# Mutating a nanobody against excinuclease ABC subunit C

A proline closes the target chain, at the tip of a short tail beside a surface of helices and strands rich in hydrophobic side chains. The target was excinuclease ABC subunit C, a DNA repair protein from the Bacteroidota/Chlorobiota group, possibly represented here by a single domain.

Target sequence: MNYFTYIIQSESTEKLYIGQTNNIQNRLLQHNSDISLSTKNKGPWKILFVKGFESRTEAILPEKKLKAFKNKQRILRWIELNSP

Starting nanobody (125 residues, numbered sequentially rather than by an antibody scheme): QVQLVESGGGSVQAGGSLRLSCVASGDTSGLVTMGWFRQAPGKEREGVAALFVYGSIAYYADSVKGRFTVSLDNAKNTVYLQMNSLKPEDTALYYCAAASYFTLDWTRSERWDYWGQGTQVTVSA

Modelled complex:
Amino acid sequence: MNYFTYIIQSESTEKLYIGQTNNIQNRLLQHNSDISLSTKNKGPWKILFVKGFESRTEAILPEKKLKAFKNKQRILRWIELNSP
Amino acid sequence: QVQLVESGGGSVQAGGSLRLSCVASGDTSGLVTMGWFRQAPGKEREGVAALFVYGSIAYYADSVKGRFTVSLDNAKNTVYLQMNSLKPEDTALYYCAAASYFTLDWTRSERWDYWGQGTQVTVSA
Repeated sequence: MNYFTYIIQSESTEKLYIGQTNNIQNRLLQHNSDISLSTKNKGPWKILFVKGFESRTEAILPEKKLKAFKNKQRILRWIELNSP
Repeated sequence: QVQLVESGGGSVQAGGSLRLSCVASGDTSGLVTMGWFRQAPGKEREGVAALFVYGSIAYYADSVKGRFTVSLDNAKNTVYLQMNSLKPEDTALYYCAAASYFTLDWTRSERWDYWGQGTQVTVSA
């Protein structure tokens, strides 16, 4: 699996960030190193959810759906329903 | 399909150390999480440690925190559990587990796709 959908939470602000990447290790490092503008100055970030997919199209769909919720509790419920 | 094989179990006196190994084979490219569970006689299986394989982030049960360390050797597809300051309460059958995703409720056995056969750890007083 080469593509990932992930959800991280700021330990300082408790805000959620939802992303998609083909290099999960580098992307997580960027978030915790304050390089990513979308998460800058809000670290450290803890991982709430990661799932791999075989295609970018598959990984983008859950990313778009989660971002459209704009609601922390709906995102947390989605994690519960989309985990075995 | 992934196969997990544990080794390194044995008998030790309280205060001693053991290192467990778990070798993963098969289609391991999709694994996101590896970890350890244990089951004592008459008890339910409980989570011991989990390792998010990207970035080497580890999670531990409170009962083992500071005493146990989980680690990964990617070149050998092997996860380790270093167990120090062992107590009689640590006596259990220890299972390696792996999953294709990660969530924070990692202590739930349902969250894991693959399991080993277990290796016995016995700690005498």

All structures and binding effects described here were computed, and none was measured. In each round, a script mutated the working design, the best nanobody found up to that point. The starting design had no reliably predicted position on the target.

## Round 1: isoleucine 57 to arginine, leucine 104 to glycine

Neither Ile57 in CDR2 nor Leu104 in CDR3 had assignable contacts. With both mutations, predicted binding weakened. The variant also lacked a dependable pose, leaving the decline unexplained, and was discarded.

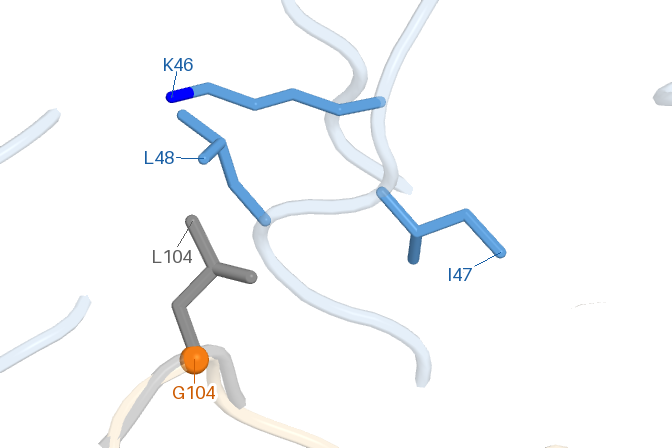
Leucine 104 to glycine near target Lys46, Ile47 and Leu48, with the old side chain gray, the new residue orange and the target's residues blue. These views use one predicted model apiece and draw its polar contacts as dashes; the text counts only contacts that most of the models share.

## Round 2: phenylalanine 52 to tyrosine, glycine 55 to asparagine

These CDR2 residues likewise had no established partners. In silico, the variant's affinity declined relative to the working design. Both replacements added polarity, but the placement remained too uncertain to blame either, and neither was kept.

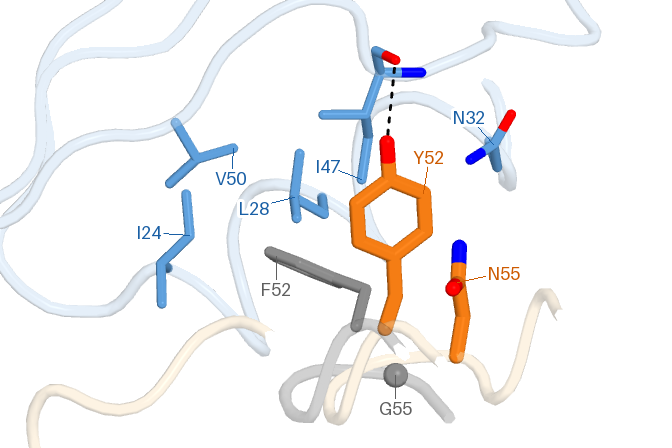
Phenylalanine 52 to tyrosine and glycine 55 to asparagine, with target Ile24, Leu28, Asn32, Ile47 and Val50.

## Round 3: glycine 30 to tyrosine, valine 32 to methionine

Gly30 and Val32, in CDR1, had no known contacts. When it came to enlarging both, predicted binding stayed about where it was. No trustworthy pose emerged, and the starting design remained in place.

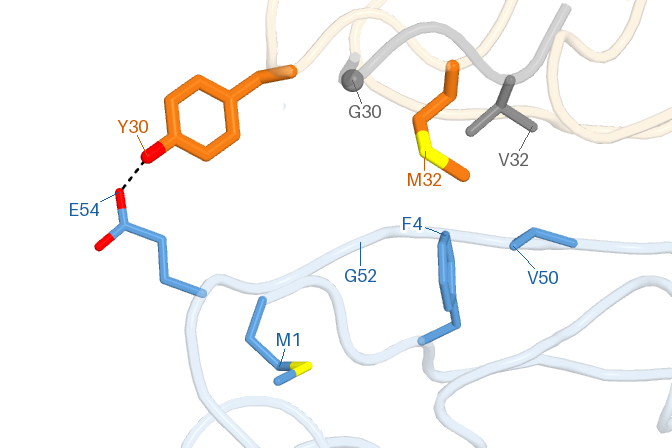
Glycine 30 to tyrosine and valine 32 to methionine, with target Met1, Phe4 and Val50.

## Round 4: glycine 30 to serine, arginine 111 to lysine

Neither Gly30 nor Arg111, in CDR3, could yet be placed against the target. The model output for this pair was essentially unaltered binding. Ser30 grazed target Asn2 and Lys111 rested on target Ser83, but these contacts brought no evident benefit, and the pair was set aside.

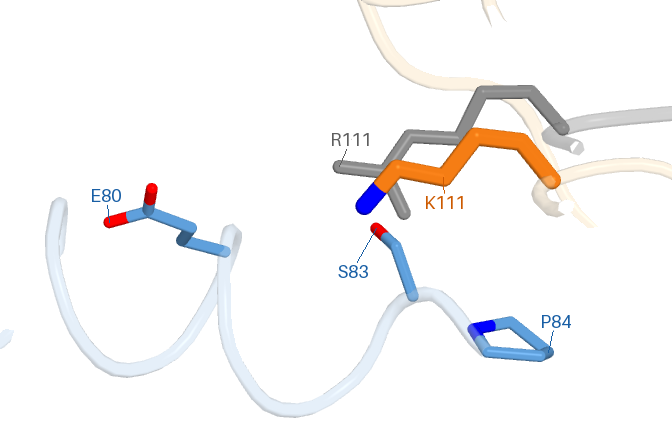
Arginine 111 to lysine, with target Glu80, Ser83 and Pro84.

## Round 5: aspartate 105 to tyrosine

Asp105, in CDR3, had no defined partner. From the predictions, it seemed that the tyrosine variant bound far more strongly than the working design, which it replaced. Tyr105 packed against Ile79 and Glu80 on a target helix. The mutation probably removed an unfavorable negative charge near Glu80 while supplying a broad ring to cover Ile79.

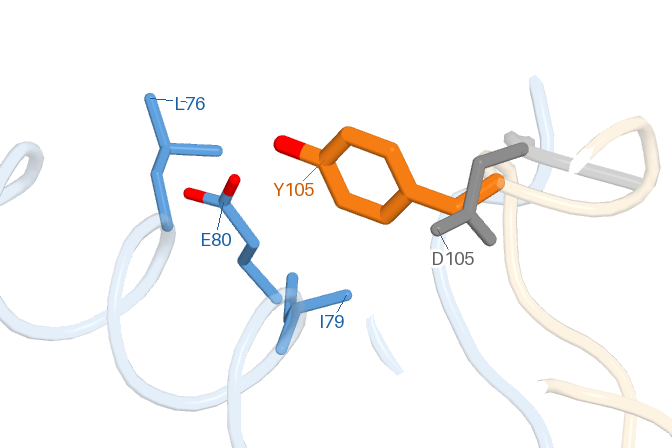
Aspartate 105 to tyrosine, with target Leu76, Ile79 and Glu80.

## Round 6: phenylalanine 52 to isoleucine, tyrosine 105 to histidine

Phe52 now lay against target Leu28, Ile47 and Val50, and Tyr105 against target Ile79 and Glu80. Relative to the working design, these mutations made a poorer predicted binder, and were dropped. Ile52 reached only target Ile47 and His105 only target Glu80, although binder Thr103 picked up target Phe49. Both smaller side chains gave up hydrophobic contact, so either could have been responsible.

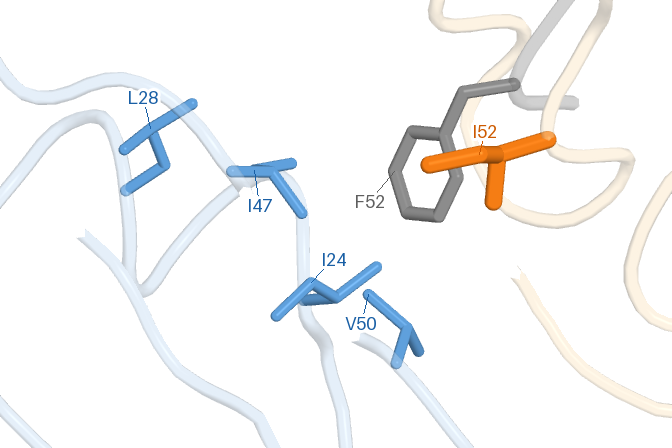
Phenylalanine 52 to isoleucine, with target Ile24, Leu28, Ile47 and Val50.

## Round 7: tyrosine 101 to leucine, leucine 104 to phenylalanine

In CDR3, Tyr101 packed against target Lys51 and Pro84 and hydrogen-bonded to target Ser83. Leu104 lay on target Leu48, with a hydrogen bond joining their backbones. With both mutations, modelled binding weakened, and the variant was rejected.

Phe104 preserved both interactions with Leu48. Leu101 touched target Phe49 and Lys51 but lost the tail, and binder Phe102 left Leu48. New contacts from binder Ile57 and Thr103 apparently did not compensate.

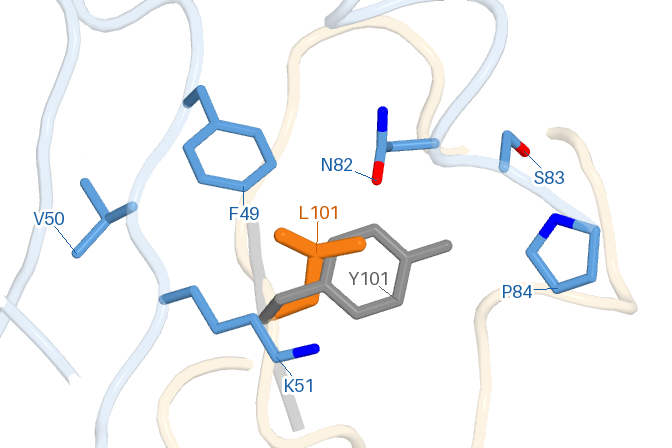
Tyrosine 101 to leucine, one of the paired mutations, with target Phe49, Lys51, Ser83 and Pro84.

## Round 8: tyrosine 101 to leucine

This time only Tyr101, which spanned target Lys51, Ser83 and Pro84, was changed. Computed affinity declined relative to the working design, so the tyrosine stayed. Leu101 again settled on target Phe49 and Lys51, and binder Phe102 again left target Leu48, despite new hydrogen bonds from binder Ser100 and Arg108. Leucine was thus unfavorable by itself, perhaps because it displaced the neighboring part of the loop.

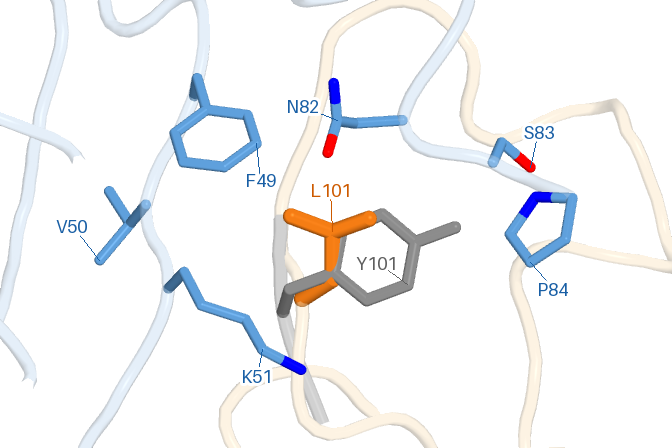
Tyrosine 101 to leucine alone, with target Phe49, Lys51, Ser83 and Pro84.

## Round 9: tyrosine 54 to alanine, tyrosine 101 to aspartate

Tyr54, in CDR2, covered target Phe4, Ile24 and Gln25, while Tyr101 contacted target Lys51 and the tail. For this pair, predicted binding got far worse, and neither mutation was retained. The nanobody no longer had a credible pose. Removing both rings plausibly cost too much packing, but their contributions could not be separated.

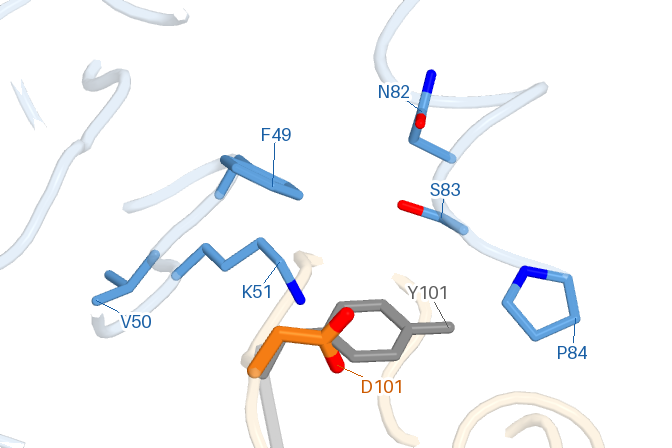
Tyrosine 101 to aspartate, with target Phe49, Lys51, Ser83 and Pro84.

## Round 10: tyrosine 59 to leucine

Tyr59, in CDR2, only brushed target Ile47. The model indicated impaired binding for the leucine variant, which was discarded. Leu59 made no lasting contact. Binder Val32 and Ile57 gained packing on target Val50 and Ile47, respectively, but binder Phe102 lost target Leu48. The tyrosine may therefore have helped indirectly, by positioning the loops.

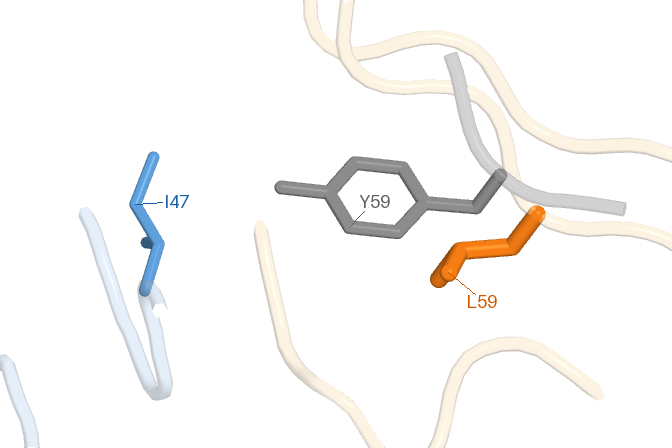
Tyrosine 59 to leucine, with target Ile47.

## Round 11: serine 29 to glycine, leucine 104 to isoleucine

Ser29, in CDR1, had no steady partner, whereas Leu104 held target Leu48 through packing and a backbone hydrogen bond. This variant appeared in the predictions to bind more strongly, and became the working design.

Ile104 kept both interactions, and Gly29 lightly touched target Asn2. Binder Tyr101 gained target Phe49, Arg108 packed on target Glu80, and Arg111 traded its hydrogen bond with target Ser83 for one to the backbone of Asn82. Isoleucine's preference for extended backbones might have suited the pairing with Leu48, but glycine's flexibility could equally have helped.

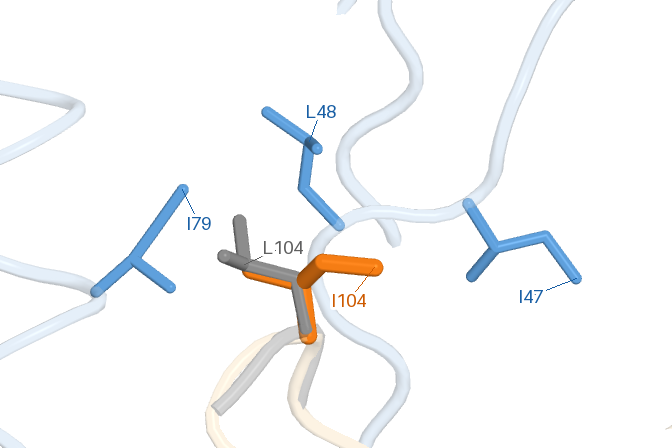
Leucine 104 to isoleucine, with target Ile47, Leu48 and Ile79.

## Round 12: isoleucine 57 to phenylalanine

Ile57 made only glancing contact with target Ile47. Relative to the working design, phenylalanine made the nanobody a poorer predicted binder, and was not adopted. The ring packed on target Leu28 and Ile47, but binder Tyr101 left target Phe49, and hydrogen bonds to the tail were rearranged. The added bulk possibly shifted the nanobody at the expense of CDR3.

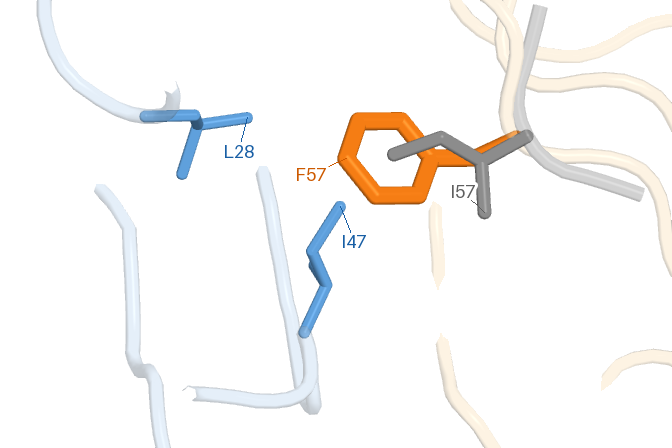
Isoleucine 57 to phenylalanine, with target Leu28 and Ile47.

## Round 13: tyrosine 101 to tryptophan, arginine 111 to tyrosine

Tyr101 rested on target Phe49, Lys51 and Pro84. Arg111 packed on target Ser83 and hydrogen-bonded to the backbones of target Glu80 and Asn82. With these mutations, expected binding weakened, and both were abandoned.

Trp101 extended its packing to target Asn82 and Ser83, but Tyr111 merely skimmed target Glu80, Ser83 and Pro84. Losing arginine's hydrogen bonds was a plausible cause, though tryptophan's bulk could also have contributed.

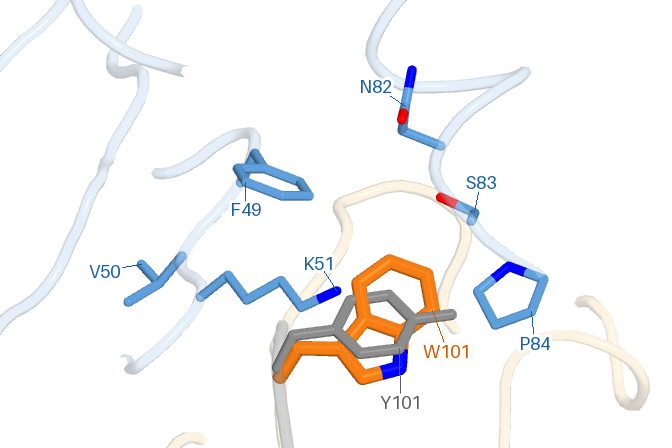
Tyrosine 101 to tryptophan, with target Phe49, Lys51, Asn82, Ser83 and Pro84.

## Round 14: glycine 30 to serine, tyrosine 101 to glycine

Gly30 had no stable contact, while Tyr101 lay across target Phe49, Lys51 and Pro84. In silico, the variant's affinity improved over the working design, and both mutations were carried forward.

Ser30 packed on target Met1, and Gly101 just reached target Val50 and Pro84. Binder Phe102 gained Val50, Thr103 gained Pro84, and Arg111 moved a hydrogen bond from target Asn82 back to Ser83. Glycine may have let CDR3 settle closer, as leucine or tryptophan could not, although its effect was not isolated from that of Ser30.

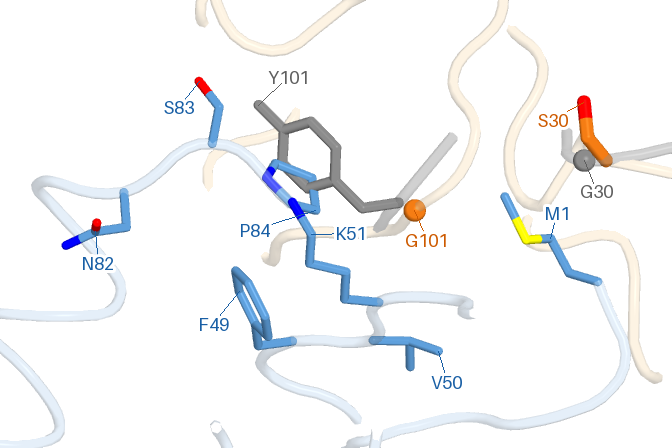
Glycine 30 to serine and tyrosine 101 to glycine, with target Met1, Val50 and Pro84.

## Round 15: tyrosine 59 to arginine

Tyr59 still lay at the edge of target Ile47. When it came to arginine, predicted binding got far worse, and the tyrosine was retained. Arg59 hydrogen-bonded to the backbone of Ile47, and binder Gly29, Ile57 and Ala99 gained contacts. However, binder Tyr54 lost target Gln25, and Phe102 lost target Leu48 and Val50. As with leucine, replacing this tyrosine seemed to disturb more valuable packing elsewhere.

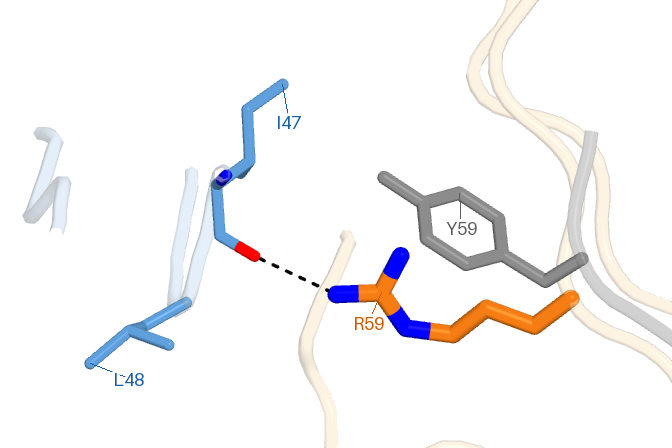
Tyrosine 59 to arginine, with target Ile47 and Leu48.

## Round 16: tyrosine 54 to alanine, glycine 101 to serine

Tyr54 packed on target Phe4, Ile24 and Gln25, and Gly101 grazed target Val50 and Pro84. The model output was severely impaired binding, and the pair was rejected.

Ala54 offered only a backbone hydrogen bond to target Gln25, and Ser101 leaned on target Lys51. Binder Val32 gained target Val50, but Phe102 lost Leu48 and Val50, and Thr103 lost Pro84. Both variants containing Ala54 fared very poorly, suggesting that the ring mattered, though both also altered position 101.

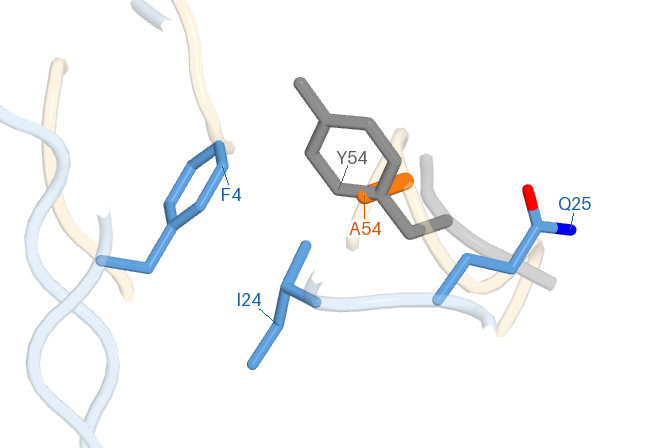
Tyrosine 54 to alanine, with target Phe4, Ile24 and Gln25.

## The resulting design and the target's preferences

The best design came from round 14 and differed from the start by Gly29, Ser30, Gly101, Ile104 and Tyr105. It was predicted to bind far better than the starting nanobody, with a confidently modelled interface.

Final sequence: QVQLVESGGGSVQAGGSLRLSCVASGDTGSLVTMGWFRQAPGKEREGVAALFVYGSIAYYADSVKGRFTVSLDNAKNTVYLQMNSLKPEDTALYYCAAASGFTIYWTRSERWDYWGQGTQVTVSA

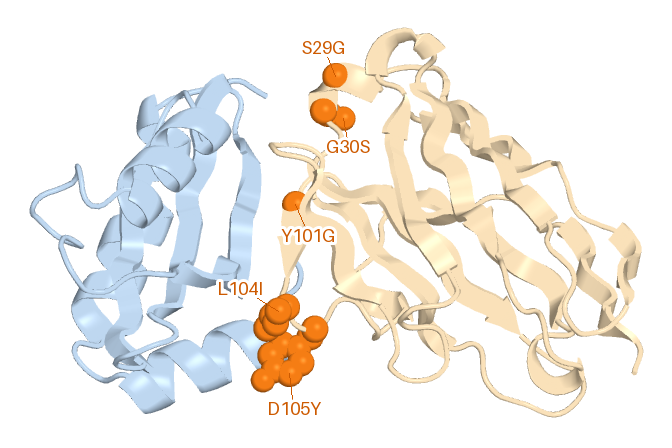
The final complex, with the target pale blue, the nanobody pale orange and side chains that differ from the start as orange spheres.

The predictions favored a CDR3 that paired with the target's strand, backbone to backbone, through Phe102 with target Val50 and Ile104 with target Leu48. Hydrophobic side chains reinforced this pairing, with Phe102 covering target Ile47, Leu48 and Val50. Tyrosine at binder position 105, against target Ile79 and Glu80, had the clearest individual support. In CDR2, aromatic rings appeared preferable at position 52, over target Leu28, Ile47 and Val50, and at position 54, over target Phe4, Ile24 and Gln25.

Polar residues served the margins. Binder Arg108 formed a salt bridge with target Glu80, Arg111 hydrogen-bonded to its backbone and to target Ser83, Thr103 met target Pro84, and Ser30 met target Met1. Glycine, accompanied by Ser30, was the favored residue at position 101.

The predictions argued against aspartate at binder position 105, leucine at 101, phenylalanine at 57, and leucine or arginine at 59. Above all, they disfavored variants that gained scattered contacts while drawing binder Phe102 away from target Leu48.